User: What surface does this nanobody cover on the PPM-type phosphatase domain-containing protein from unclassified Candidatus Epulonipiscium?

Target: MILVSYGKVDIGLIRKTNQDNIFICDTNIGALSNLYIVADGMGGLANGDRASQTAISEFVKYIKDLEDVVLTTPEQIINFLRRGVNHTNYILYKKSKELFGIDGMGTTFTAATIIGNYIYISHVGDSRAYAINKRHIIQLTIDHSLVQEMYQNGLIALDEMSTHPMGHMITRAIGTSEITKIDNFMYELVDVDYILLCSDGVTRMLTDDELFTIITKFQNNTLEKLVDNIIYNANLNGGHDNIALIMLANLEVN

Starting binder: QVQLVESGGGVVQPGRSLRLSCAASGFTTSSTFTGWYRQAPGKQRELVAYINIEAGEIRYADSVKGRFTISRDNSKNTMYLQMNSLKPEDTAVYYCARDVRTGRPYLYWGQGTQVTVSS

Folding the sequences together gives this model.
């Protein structure tokens, strides 16, 4: 069975530039069976757009350059992805220092690959991956955000999180420090109809329940129409940030 | 070069006090958030106190309320953490952090200073 995907980037209604980027490969790339990336760039105007593009390019180059790597166990796959994100972070950090100084550029970075009946995710920042079936939407990643840390440590209440003025401040990114902690996830794809990767341009405008409602309403439509309706509803609710997402279906791969 | 440099750590007995300092230099944008984190051995880094500069708001983690006081001296570009009534549980590396606001804001971290509370 062949994976199908559709992804789109939208500037939104408020921002003047688009610093979000995606990468989609449904077929073999290096030693991987497929690859999907969402990157939400940060920095001044052109610096953020350059950061997300460079991060994707360097990570993809790493994958292609190491086409002979042995990826037969989950640990090998996770370590390969982690090393790729570490490599990408270092390259971006050095370029930022050389071109723009310490306040140069950085990006969130969420990369996913489906091998066998498992999804493997390498993640830095507050972009998200979700698994969706007919009854549930479940977030697979954990946000690296300041409000999450404030809540977990008792500095703000749960009901302050969604309205907090620092609500979009992230605690980890690639390219901003020589080393950053990378989260890696592995999940078995049992009873999963869709995988969604998205930037916070989606999740700041739409709750998980609103996302689930849109996805179930349009599940008899093409992935393109489903993605377009998510973007439409994010913009209807304010369009405050750049929007990037990738929707995956036909998740049973050989 | 952008730097956050923590100082004032050390070894103290339970019930004593320490004052940590965080000197910031090289940043091109003004700060809207400054805070102190700590990381105990084998634990995740936790936020213990912060100042929301624009709102004039100061908040503390439950574990340090009434014992720690965060303050700031704008003329010296320095943030402080006064730690009173120290307990062995306060043993950690303490980091200061502030935002970088060139586009989407993110946190920048210092290298940390060790605080050890033991008899």
């Amino acid at each position: 069975m062949i994976l199908v995907s559709y992804g789109k980037v939208d500037i939104g209604l408020i921002r003047k530039t688009n610093q979000d980027n995606i990468f989609i490969c449904d077929t073999n790339i290096g030693a991987l069976s497929n690859l999907y990336i969402v990157a939400d760039g940060m920095g001044g105007l052109a610096n953020g757009d350059r950061a997300s593009q460079t991060a994707i390019s360097e990570f993809v180059k790493y994958i292609k350059d190491l086409e002979d790597v042995v990826l037969t166990t989950p640990e090998q796959i996770i370590n390969f992805l982690r090393r790729g994100v570490n490599h990408t972070n270092y390259i971006l950090y050095k370029k930022s220092k050389e071109l723009f100084g310490i306040d140069g550029m950085g990006t969130t970075f969420t990369a996913a690959t489906i091998i066998g009946n498992y999804i493997y995710i390498s993640h830095v920042g507050d972009s998200r991956a979700y698994a969706i079936n007919k009854r549930h939407i479940i977030q697979l990643t954990i946000d690296h955000s300041l409000v999450q840390e404030m809540y977990q440590n008792g500095l703000i209440a749960l009901d302050e999180m969604s309205t907090h003025p620092m609500g979009h401040m992230i605690t980890r990114a690639i390219g901003t420090s020589e080393i950053t902690k990378i989260d890696n996830f592995m999940y078995e794809l049992v009873d999963v109809d869709y995988i969604l990767l998205c930037s916070d341009g989606v999740t700041r405008m739409l709750t998980d329940d609103e996302l689930f409602t849109i996805i179930t309403k349009f599940q008899n439509n093409t992935l393109e129409k489903l993605v377009d309706n998510i973007i439409y509803n994010a913009n209807l609710n304010g369009g405050h940030d750049n929007i990037a997402l990738i929707m995956l279906a036909n998740l049973e791969v050989n | 070069q952008v730097q956050l440099v923590e100082s004032g750590g050390g070894v103290v007995q339970p019930g004593r006090s320490l004052r940590l300092s965080c000197a910031a230099s090289g940043f091109t944008t003004s700060s809207t958030f400054t805070g102190w984190y700590r990381q105990a051995p084998g634990k995740q880094r936790e936020l213990v106190a912060y100042i929301n500069i624009e709102a004039g708001e100061i908040r503390y983690a439950d574990s340090v309320k009434g014992r720690f006081t965060i303050s700031r001296d704008n003329s010296k570009n320095t943030m402080y953490l006064q730690m009173n009534s120290l307990k062995p549980e306060d043993t950690a590396v303490y980091y200061c952090a502030r935002d970088v606001r060139t586009g989407r804001p993110y946190l920048y971290w210092g290298q940390g200073t060790q605080v050890t509370v033991s008899s």

Expert: It covers an acidic cluster and a methionine-rich hydrophobic patch. Numbering each chain sequentially, R104 in the binder's CDR3 loop forms salt bridges with target D40, D126 and D200. Binder F33, L47 and Y50 cover target L146, M150, L155, M166 and M169, while binder R59 pairs with target E160. All structures and binding outcomes here come from computation, and none from measurement.

User: What happens with F27L in CDR1, plus D99L and V100G in CDR3?

Expert: Computed binding goes down sharply, and the mutant has no reliable docked position. Originally, binder D99 rests against target M169, V100 grazes target D103, and F27 has no lasting contact. Glycine may loosen CDR3, but the three effects cannot be separated.

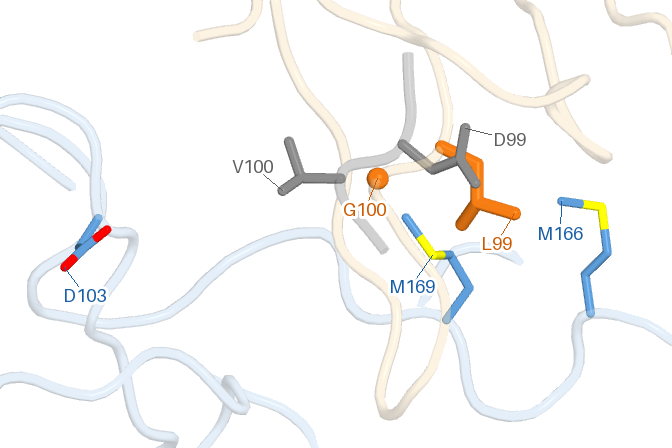
D99L and V100G near target D103, M166 and M169, with old side chains gray, new ones orange and target residues blue. The close-ups each come from a single predicted structure, whose polar contacts are dashed; the text follows the consensus of the predictions, so the two can differ.

User: How about F33I in CDR1 with T102E in CDR3?

Expert: This mutant ranks higher and becomes the parent sequence. Binder F33 touches target L146, M150, M166 and M169, whereas the smaller isoleucine reaches only M166. E102 lies against target G44, without threonine's hydrogen bonds to G44 and D103. Elsewhere, binder Y50 reaches target L146 and binder E57 hydrogen-bonds to target H164, so the benefit may lie in how neighbors settle.

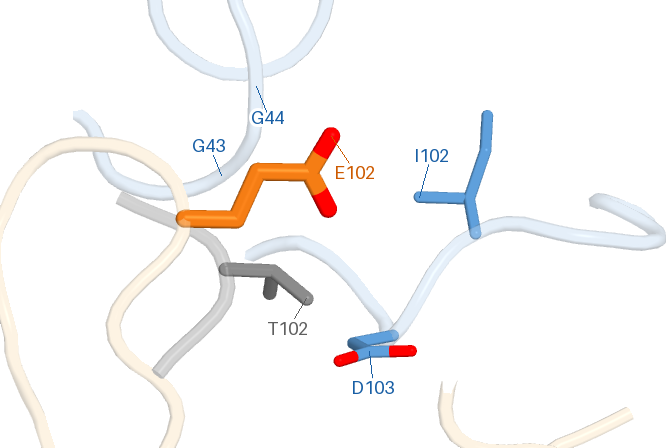
T102E beside target G43, G44, I102 and D103.

User: And F27Y with E102D?

Expert: Computed binding is about level, so the parent sequence stays. Binder F27, which now leans on target D103, loses that contact as tyrosine. The shorter D102 only brushes target G43 and G44. Neither original contact seems essential, though a new one between binder Q1 and target I102 may compensate.

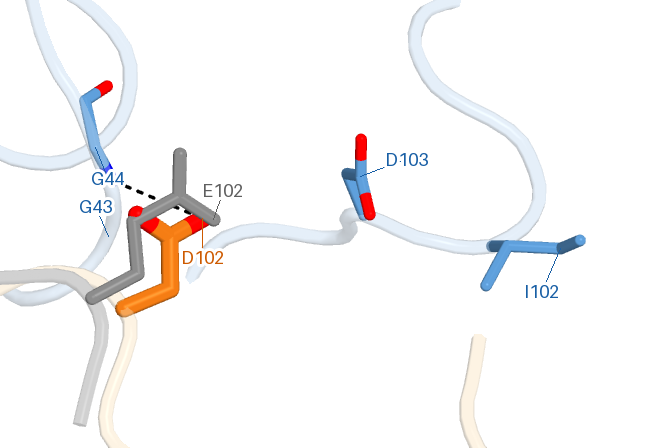
E102D with target G43, G44, I102 and D103.

User: What do T29S in CDR1 and E102S do?

Expert: The ranking hardly moves, and neither edit is kept. S29 loses threonine's hydrogen bonds to target D103, while S102 gains bonds to the backbone of target G43 and G44. The loss and gain may cancel.

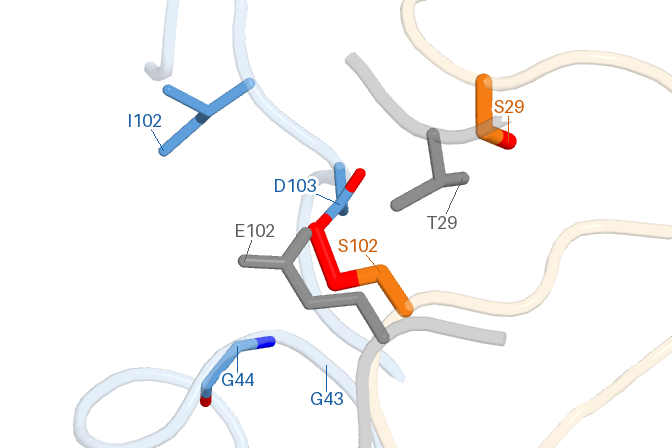
E102S and T29S near target G43, G44, I102 and D103.

User: Suppose N52F in CDR2 comes with V100R and Y106F in CDR3.

Expert: The mutant is predicted to bind far worse. Binder N52 only skims target M166, while F52 meets M150, H164 and M166. R100 adds a salt bridge to valine's contact with target D103. F106 keeps tyrosine's contacts with target M42, I170 and T176 and adds T171, R172 and A173. However, binder I33 and Y37 lose their packing against target M166 and E149, respectively. The added bulk may disturb the surrounding fit.

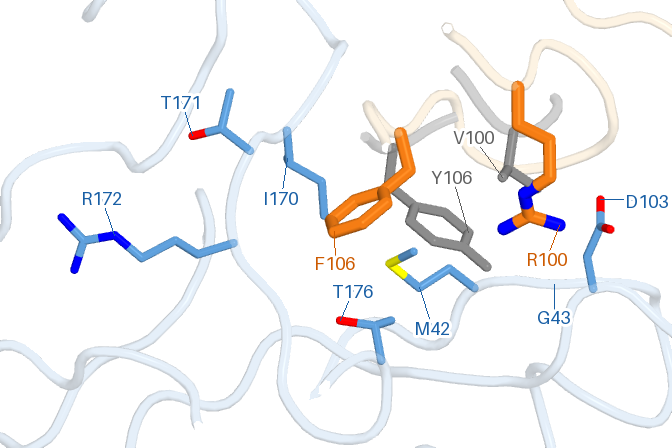
Y106F and V100R among target M42, D103, I170, T171, R172 and T176.

User: What about N52E with Y106V?

Expert: It falls far behind in the prediction, with no dependable complex to inspect. Valine may be too short to replace the binder's Y106 ring against target M42, I170 and T176. Glutamate also brings a charge near target M166, so either edit could contribute.

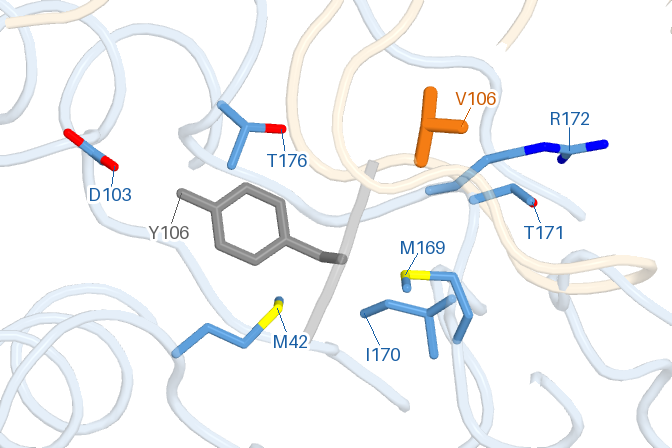
Y106V laid onto the earlier design's pose, near target M42, I170 and T176.

User: How do P105I, Y106F and L107H fare together in CDR3?

Expert: Computed binding goes up, and all three enter the parent sequence. The binder shifts its pose. Position 105 moves from target H168 and M169 to M42, I170 and R172, taking over some of the greasy surface that binder Y106 held, which suits isoleucine. F106 only skirts target L146, M169 and I170. Position 107 leaves target M169, I170 and T171, and its histidine hydrogen-bonds to the backbone of target I102. Removing proline may let the loop rearrange, but no edit earns the credit alone.

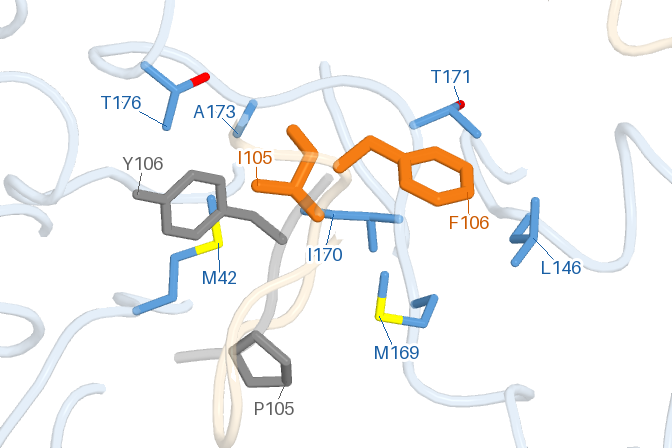
P105I and Y106F near target M42, L146, M169 and I170, with the old binder laid onto the new pose.

User: What follows from Y50M in CDR2 with I105D?

Expert: By the model, this mutant is much less likely to bind, and its placement is uncertain. It removes the binder's Y50 ring from target M150 and H164, and puts a charge where I105 meets target M42 and I170. Burying aspartate among nonpolar groups is generally costly, though the missing ring may matter too.

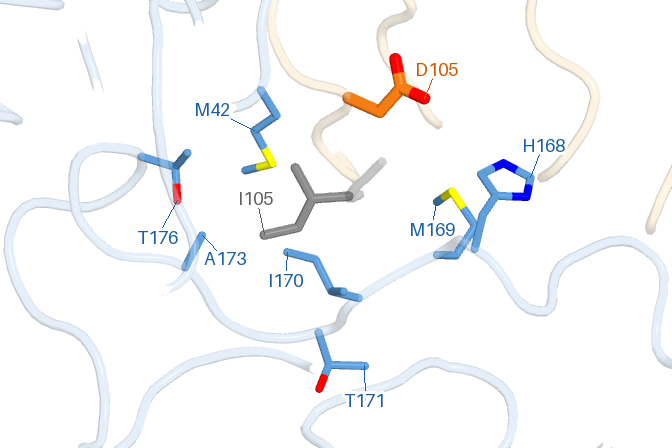
I105D laid onto the earlier design's pose, near target M42, M169 and I170.

User: And N52F alone?

Expert: It ranks lower. Phenylalanine presses against target P165 and M166, where asparagine makes only glancing contact with M166. Despite some gains elsewhere, binder E57 loses its hydrogen bond to target H164, binder I33 leaves target M169, and binder R59 leaves target M150. The ring seems to fit at its neighbors' expense.

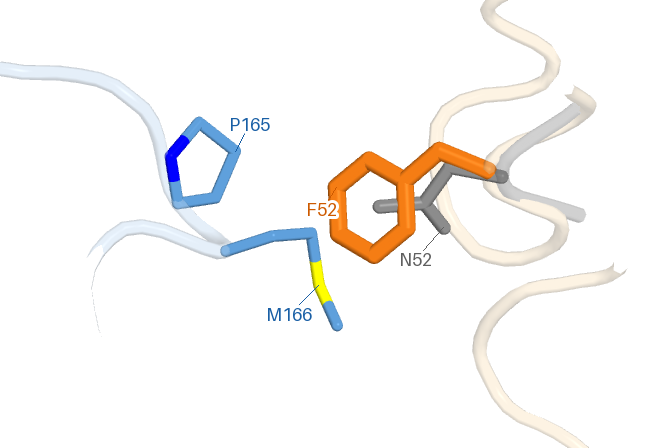
N52F beside target P165 and M166.

User: What is the effect of R59K in CDR2, with H107M and Y108L in CDR3?

Expert: Computed binding drops steeply. Lysine keeps the salt bridge to target E160 but lacks arginine's hydrogen bond to the backbone of target L155. Binder H107 and Y108 hydrogen-bond to target I102 and D103, whereas M107 just brushes target T176 and L108 has no stable partner. Lost polar contacts at either site could explain the drop.

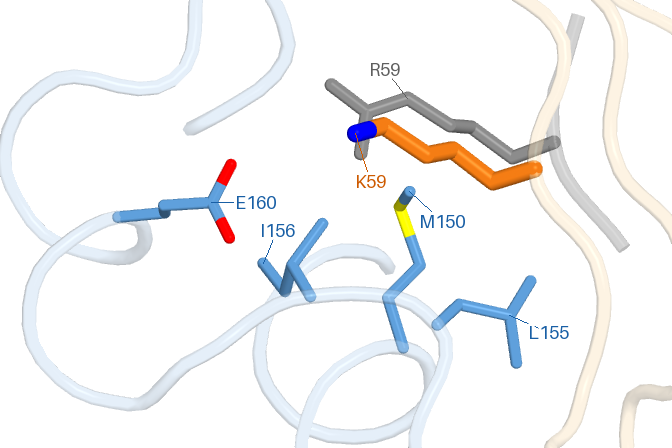
R59K with target M150, L155, I156 and E160.

User: How does R59N with D99R compare?

Expert: It ranks far lower, and the model settles on no trustworthy arrangement. Asparagine lacks the charge and reach that let binder R59 pair with target E160 while lying along M150, L155 and I156. D99R also reverses a charge that lightly touches target M169, so the cause is unresolved.

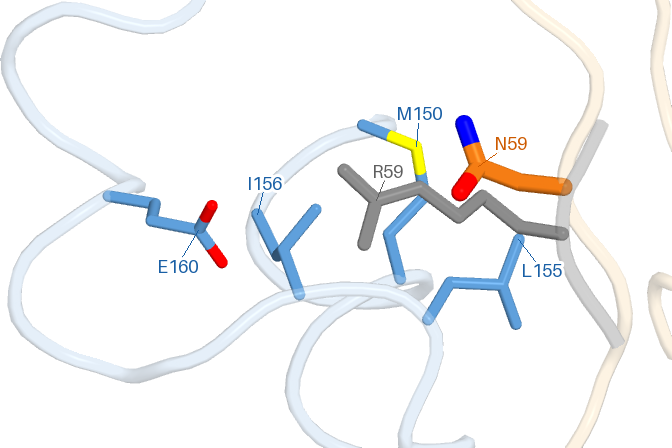
R59N near target M150, L155, I156 and E160.

User: What does G103L in CDR3 do?

Expert: It comes out ahead in the prediction and joins the parent sequence. The binder's glycine scarcely reaches target H168 and M169, while leucine nestles against target M42 and M105, whose flexible nonpolar side chains suit it. Binder F106 also gains a backbone hydrogen bond with target I170, and binder H107 bonds to target S177. The new hydrophobic contact plausibly helps seat the loop.

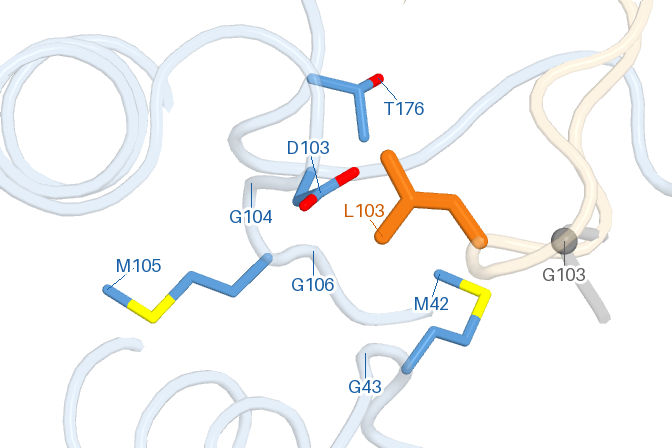
G103L among target M42, G43, D103, M105 and T176.

User: And L103P with F106Y?

Expert: This mutant is predicted to bind much worse, and its pose changes. Proline gives up target M42 and M105 for a faint touch on M169. Y106 also meets M169, losing phenylalanine's contact with target L146 and its backbone bond to I170. Proline's rigidity or tyrosine's hydroxyl could be unseating the loop.

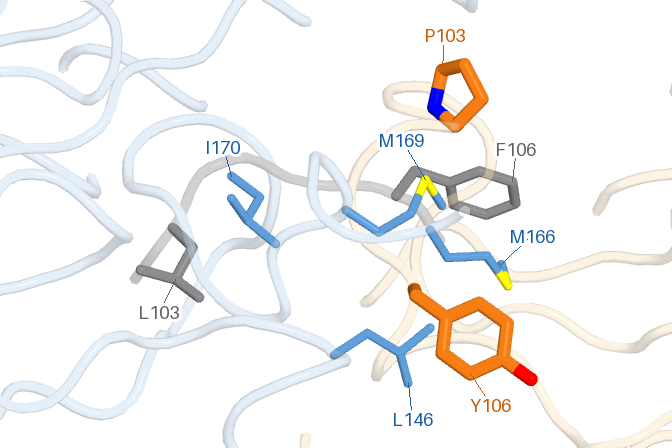
L103P and F106Y near target L146, M166, M169 and I170, with the old binder laid onto the new pose.

User: What about I33L?

Expert: Computed binding goes down. Binder I33 rests on target M166, but leucine holds no consistent contact. Since the two are equal in size and similarly hydrophobic, side-chain shape is the likely reason.

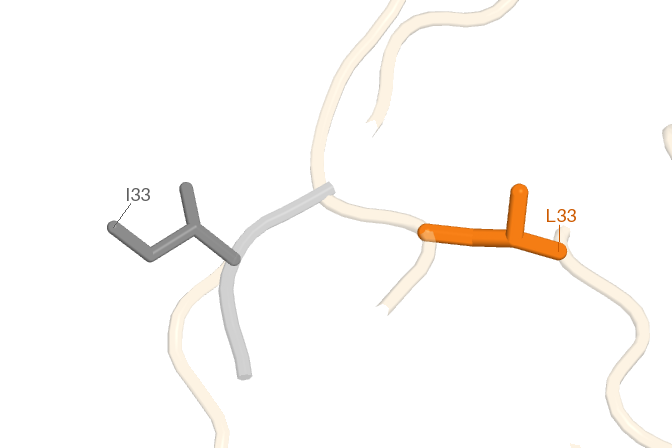
I33L, with the old binder laid onto the new pose and no target residue close enough to draw.

User: How do E102P, I105P and F106K turn out?

Expert: The mutant ranks far below the parent sequence and has no credible binding pose. Binder E102 only grazes target M42 and G43, but I105 sits against target I170, T171 and T176, and F106 against L146. Two prolines may distort the loop, and lysine puts a charge at a hydrophobic contact.

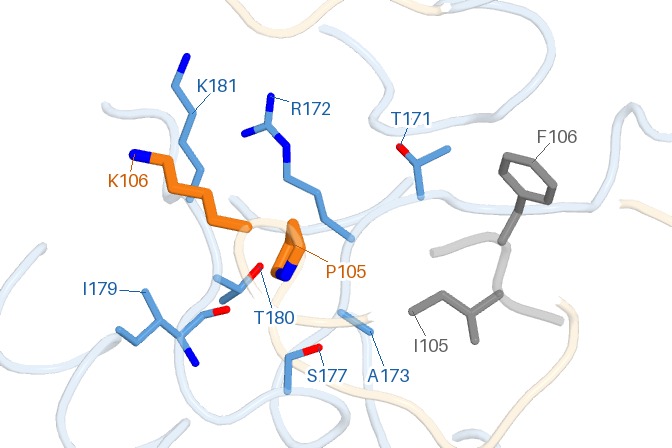
I105P and F106K laid onto the earlier design's pose, near target T171, R172, A173 and S177.

User: Which design ranks highest overall?

Expert: The one carrying F33I, T102E, G103L, P105I, Y106F and L107H. It is predicted to bind far better than the start, and its interface is modelled with confidence.

Final binder: QVQLVESGGGVVQPGRSLRLSCAASGFTTSSTITGWYRQAPGKQRELVAYINIEAGEIRYADSVKGRFTISRDNSKNTMYLQMNSLKPEDTAVYYCARDVRELRIFHYWGQGTQVTVSS

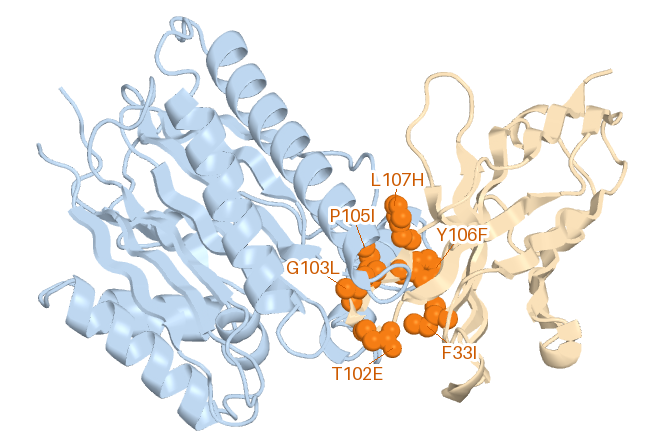
The whole final complex, with the target pale blue, the binder pale orange and side chains that differ from the start as orange spheres.

User: So what does this target want from a binder?

Expert: The predictions favor a CDR3 with hydrophobic side chains around a positive charge. Binder R104 pairs with target D40, D126 and D200, although no edit tests it. Beside it, binder L103 covers target M42 and M105, the one gain traced to a single edit. Binder I105 meets target I170 and T176, F106 meets target L146, and the polar H107 bonds to target S177.

Outside CDR3, they favor isoleucine at binder position 33 against target M166, the aromatic Y50 over target L146 and M150, and arginine at 59 for both target E160 and the L155 backbone. Binder position 102 appears tolerant of glutamate, aspartate or serine.

They disfavor phenylalanine at binder position 52 and leucine at 33. On the weaker evidence of combined edits, they also argue against charges at 105 or 106, new prolines in CDR3, and replacing D99, Y50 or R59.